User: The target is the transcription antiterminator LicT from Dorea, possibly a single domain of it: MHIVSAELGNGSNVDVNKITKLINAVLQIVRIHFKIEFNEKSISYERFLTHLKFFATRVFDNTIYQDSMQEIYKVLIEENEYAYSGVRKIVEYIEKQYSYKLTIDERLYLLIHIKRILDEQSE

The starting minibinder is: SKEEEEEEREEYREYMQNIAEDLLELLDQYIKKKAGDSGNSESEKLERRLRRSFRKWLAKVEKQIAQ

Modelled complex:
Amino acid sequence: MHIVSAELGNGSNVDVNKITKLINAVLQIVRIHFKIEFNEKSISYERFLTHLKFFATRVFDNTIYQDSMQEIYKVLIEENEYAYSGVRKIVEYIEKQYSYKLTIDERLYLLIHIKRILDEQSE
Amino acid sequence: SKEEEEEEREEYREYMQNIAEDLLELLDQYIKKKAGDSGNSESEKLERRLRRSFRKWLAKVEKQIAQ
Repeated sequence: MHIVSAELGNGSNVDVNKITKLINAVLQIVRIHFKIEFNEKSISYERFLTHLKFFATRVFDNTIYQDSMQEIYKVLIEENEYAYSGVRKIVEYIEKQYSYKLTIDERLYLLIHIKRILDEQSE
Repeated sequence: SKEEEEEEREEYREYMQNIAEDLLELLDQYIKKKAGDSGNSESEKLERRLRRSFRKWLAKVEKQIAQ
């Protein structure tokens, strides 16, 4: 997993190492929970990595975002229960490991990326 | 550096635009499904609320990116 280190270009290797560990843990949760292998050449995988980079940065910066999509969240998690089961595993891991409570919008972003990846597995 | 900051901002813009497009696609699929399943009045109210919520979120994101 080298993409994260190159993309961050930071002067602080500690922050990069923490971000990389978080990203790898999330990817492993998805692989194990859904019993899939990523197509690492796909656009959906690249976009998921980009999301996880920004997500990890927020976890370690303790940035708080205002929720705005509560109604959308409710209908989309019901419509996409299988994909959301993976999101729940990620939420549980991040809350336990990093004491970071994901917002509704952040959970919805994870759902979107996971749904795209799962849909491409059926192709 | 200044170049790295500009590249990260452009990457974030593209990332948020991709989320907006995917979210809208999922909402449109859901709304079409509900319009076909139920009566028009209740599905029309739900559609207006969901589209308003999406537009509010999108406006917030666009202001964030513009800064």

Where do they meet?

Model: The binder's first helix runs past target F54, H51, Y109, I112 and R116, and on to L76 and E79. Its second helix lies against the target loop from Y65 to M69 and the helix that follows, including E71 and I72. Every structure and binding effect here is computed, not measured. Substitutions always refer to the binder, and the parent sequence is the best design so far.

User: Would the S53->E, Q64->R mutant bind less well than the starting design?

Model: No, it is predicted to bind better, and it becomes the parent sequence. S53 hydrogen-bonds to the backbone of target S68, whereas E53 bonds to that of Q70, E71 and I72. A carboxylate suits the exposed amides at a helix's start, which may outweigh E71's nearby negative charge. R64 also settles against target Y65, so the credit cannot be divided.

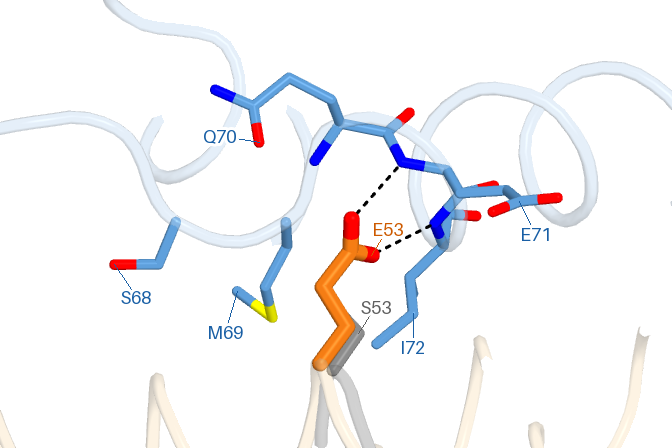
S53->E beside target S68 to I72, with the old side chain gray, the new one orange and target residues blue. Dashes in these pictures mark polar contacts in a single prediction; the discussion ignores those that don't recur across predictions.

User: How do L27->R, L46->M, R49->K and R64->N affect the thermodynamic favourability of binding?

Model: It is predicted to go down. The binder gives up L27's packing on target I72, R49's salt bridge to E71 and R64's contact with Y65, and the replacements find no steady partners.

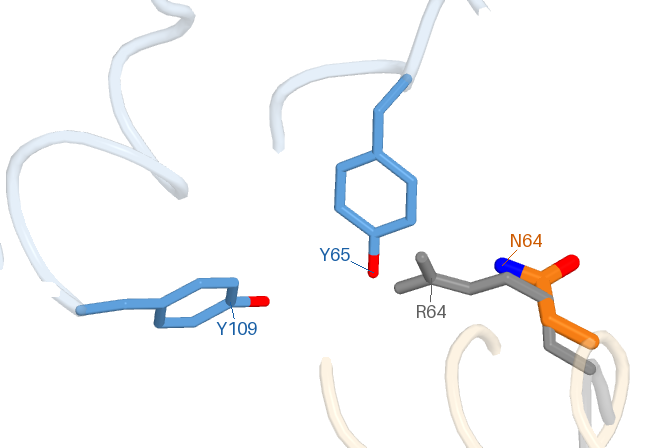
R64->N with target Y65 and Y109.

User: Could E8->I, Y15->D, D37->K and E53->S weaken the interaction?

Model: Unlikely; predicted binding stays similar, and the parent sequence is kept. I8 packs on target F54. D15 loses the tyrosine's packing on target T50 and F54 but hydrogen-bonds to both H51 and H113. These gains may offset the weaker helix capping by S53.

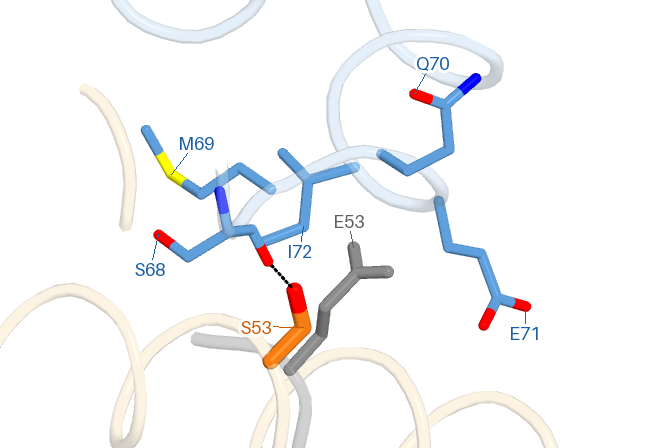
E53->S with target S68 to I72.

User: Would the R49->Q, E53->R mutant bind less well than the parent sequence?

Model: Yes, far less well in the prediction. R53 takes over R49's salt bridge to target E71 but makes none of the glutamate's backbone hydrogen bonds. Charge pairing apparently cannot replace them here.

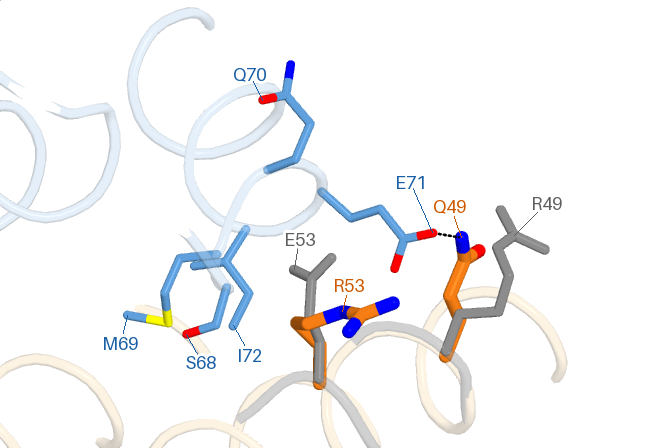
E53->R and R49->Q with target S68 to I72.

User: What do Y12->W and L23->F do to the favourability of binding?

Model: The predicted favourability drops sharply, and no reliable complex emerges. In the parent sequence, Y12 rests on target F54, and L23 on M69 and I112. Larger side chains may crowd these spots, but there is no trustworthy structure to check.

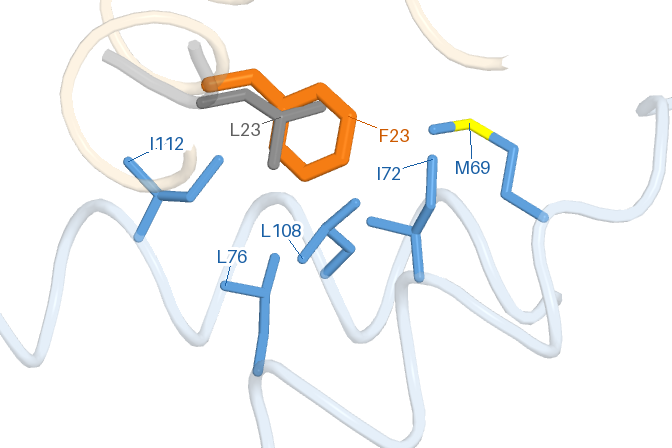
L23->F with target M69, I72, L76, L108 and I112.

User: Could Y15->F, Y30->W, L50->F and F54->V weaken the interaction?

Model: Yes, a large loss is predicted, with the binder's placement left uncertain. F15 lacks the hydroxyl that bonds to target H51, while W30 and F50 add bulk where the parent sequence meets target V75. No single cause can be identified.

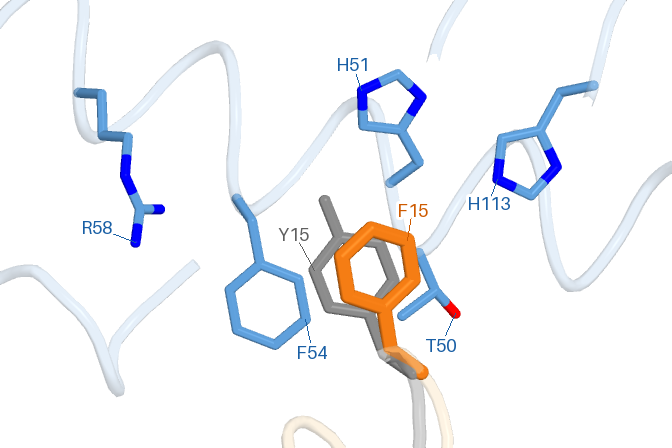
Y15->F with target T50, H51, F54, R58 and H113.

User: Would the mutant with L27->Y, Y30->Q, R49->E and E53->D bind less well?

Model: Yes, it is predicted to bind much less well. E49 turns the salt bridge with target E71 into a like-charge encounter. D53, shorter than glutamate, keeps only the backbone bond to target I72. Q30 loses target V75, and Y27's added contact with L76 evidently does not compensate.

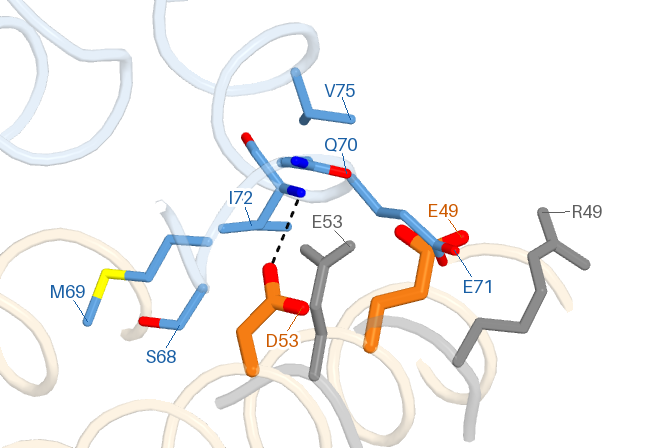
E53->D and R49->E with target S68 to I72 and V75.

User: How is favourability affected by E11->L, M16->R, E25->Q and R49->N?

Model: It goes down in the model. Positions 11, 25 and 49 lose their salt bridges to target K53, R116 and E71, respectively. Binder E8 picks up target K53, but the net loss of charge pairing is a plausible cause.

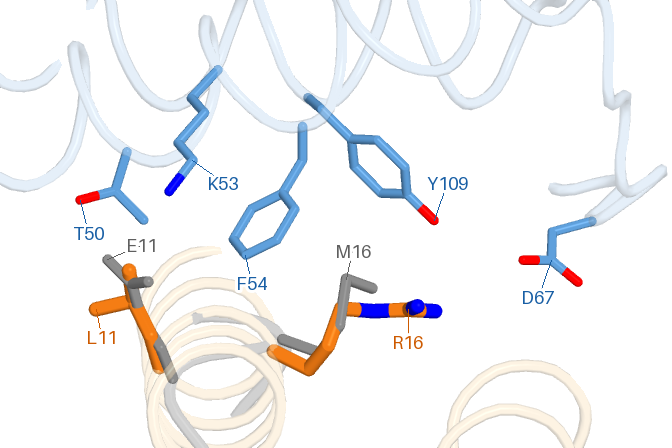
E11->L and M16->R with target T50, K53, F54, D67 and Y109.

User: Could L26->V with E53->H weaken the interaction?

Model: Yes, it likely weakens it greatly, by the prediction. V26 keeps the leucine's partners, target L76 and K115. H53 bonds to target E71 but no longer caps the helix, making it the more visible suspect.

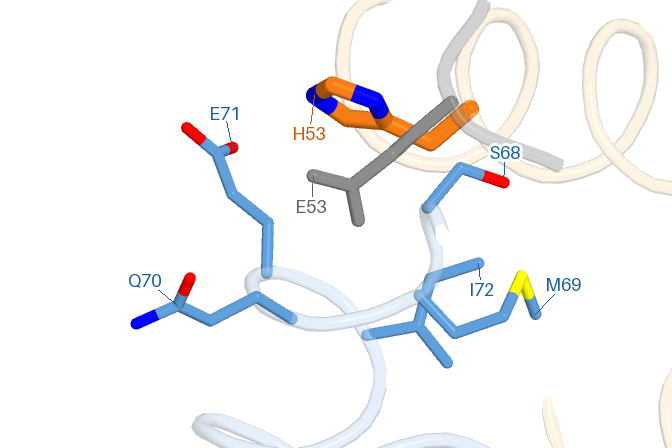
E53->H with target S68 to I72.

User: Would L27->E, R49->L, E53->D and F54->L give a poorer binder than the parent sequence?

Model: Yes, a far poorer one is predicted, with no dependable binding arrangement. Plausibly, it hurts to put a charge where L27 meets hydrophobic target I72, remove E71's partner and shorten the capping side chain all at once.

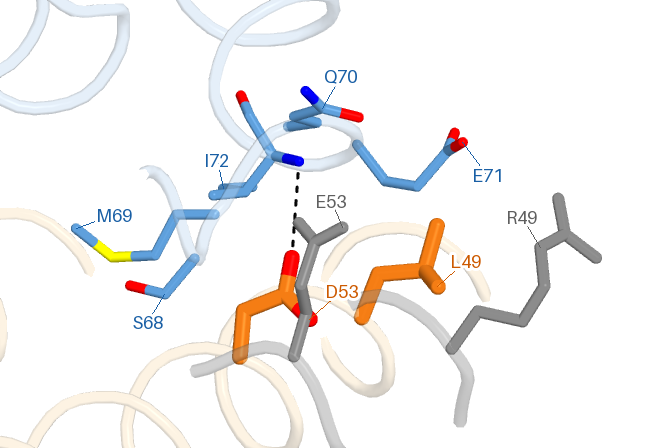
E53->D and R49->L with target S68 to I72.

User: How does favourability respond to Y12->L, L46->N, R49->K and E53->K?

Model: The computed favourability falls steeply. L12 still touches target F54, but neither lysine forms a salt bridge with target E71, and the backbone bonds from position 53 vanish. Positive charge near E71 seems insufficient without the right geometry.

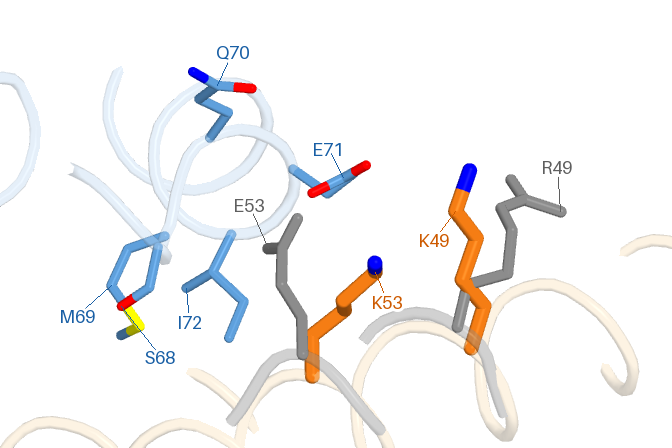
E53->K and R49->K with target S68 to I72.

User: Could E11->V, E25->Y, R49->N and F54->V weaken the interaction?

Model: Yes, weaker binding is predicted. The salt bridges to target K53, R116 and E71 from the first three positions are lost, and Y25 finds no lasting contact, which may explain the decline. Binder position 54 only grazes target I72 either way.

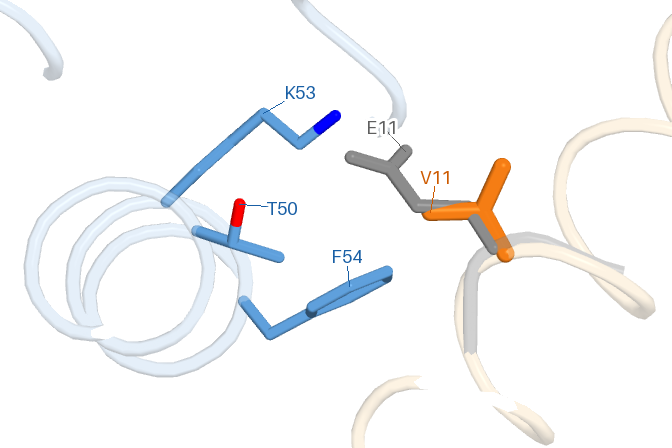
E11->V with target T50, K53 and F54.

User: Would the mutant with E8->R, L23->F, L26->M and Y30->W bind less well?

Model: Yes, far less well in the model. F23 adds contacts with target L108 and Y109, M26 trades K115 for I112, and W30 keeps the tyrosine's partners. Binder L27 comes away from target I72, so extra bulk may spoil the neighbouring fit.

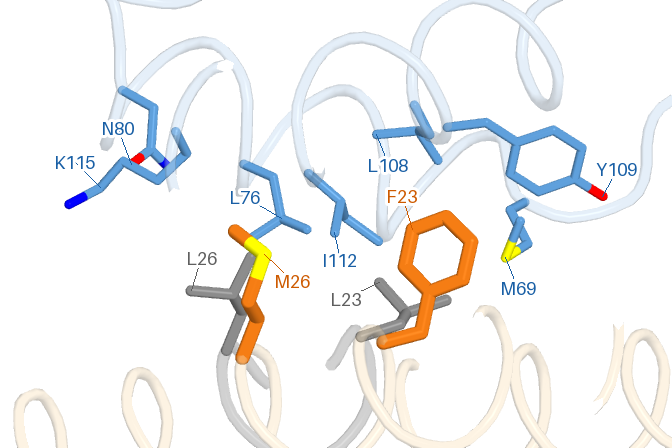
L23->F and L26->M with target M69, L76, L108, Y109, I112 and K115.

User: How do M16->W and E53->Y affect favourability?

Model: It is essentially unaffected in the prediction, so the parent sequence stays. Y53 loses the backbone hydrogen bonds but lies against target M69 to I72, while W16 packs on target R58 and Y109, where methionine only brushes Y109. Aromatic packing may make up for the lost cap.

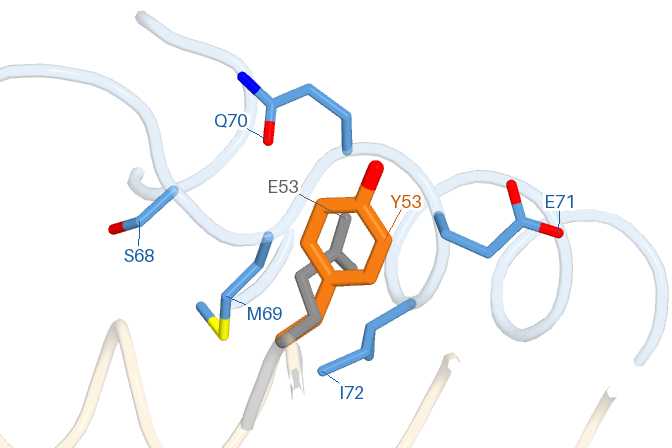
E53->Y with target S68 to I72.

User: Could I19->L and L26->W weaken the interaction?

Model: Yes, the model expects it to weaken. L19 trades target H113 for I112, and W26 trades K115 for V75. Binder L27 loses target I72 and binder E25 loses R116, suggesting that the substitutions disturb this stretch of helix.

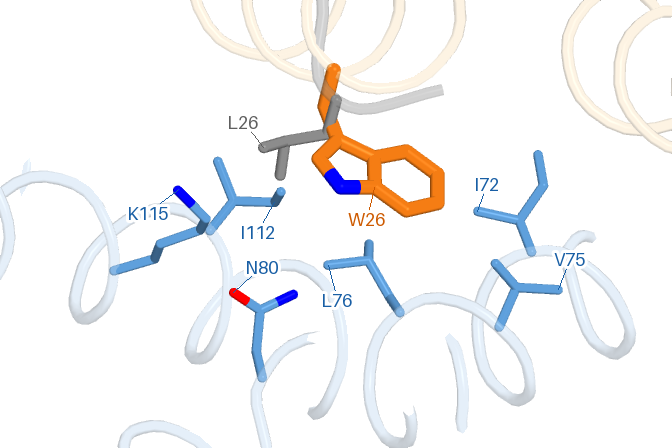
L26->W with target I72, V75, L76, N80, I112 and K115.

User: Would the mutant with E8->V, E11->L, Y15->D and N18->G bind less well?

Model: No, it is predicted to bind better, and it becomes the parent sequence. V8 packs on target E7, L8 and F54, where glutamate only grazes F54. L11 keeps that ring but loses the salt bridge to target K53. D15 bonds to target H51 and H113, and G18 gives up target R47 for a backbone bond to R116. Binder M16 and I19 gain packing on target Y109 and I112, respectively, so smaller side chains may let the helix sit closer. No substitution is isolated.

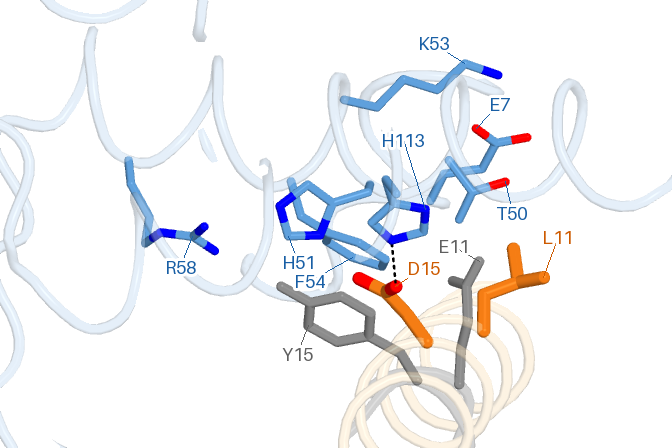
Y15->D and E11->L with target E7, T50, H51, K53, F54, R58 and H113.

User: Which design is best overall?

Model: That mutant, predicted to bind far better than the start, with a confidently modelled interface. It carries E8->V, E11->L, Y15->D, N18->G, S53->E and Q64->R: SKEEEEEVRELYREDMQGIAEDLLELLDQYIKKKAGDSGNSESEKLERRLRREFRKWLAKVEKRIAQ

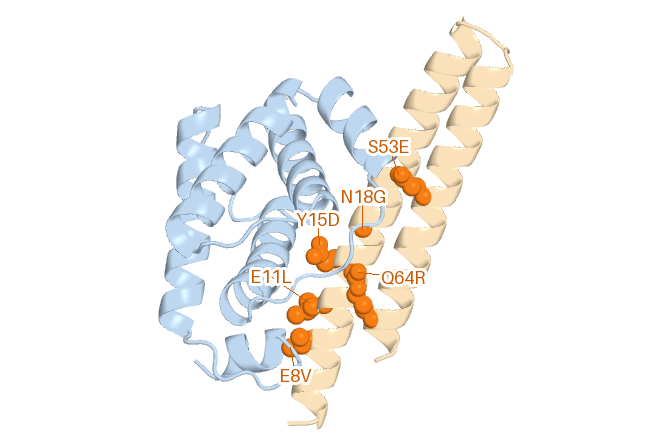
The final complex, with the target pale blue, the binder pale orange and side chains that differ from the start as orange spheres.

User: What does this target want from a binder?

Model: The predictions favor a hydrophobic strip of binder I19, L23, L26, L27, Y30 and L50 along target Y109, I112, M69, I72, V75 and L76. Nonpolar side chains at 8, 11 and 12 cover target F54, D15 bonds to H51 and H113, and G18's backbone meets R116. The unvaried D22, K33 and W57 engage target R116, E79 and Y109.

On the second helix, they favor E53 capping the target helix at Q70, R49 pairing with target E71, and R64 against target Y65. Serine or tyrosine at 53 holds level only alongside added contacts elsewhere.

They argue against enlarging 23 or 26, placing a charge at 27, replacing R49, and using aspartate, histidine, lysine or arginine at 53. Because substitutions always come in groups, these preferences are inferences from recurring patterns.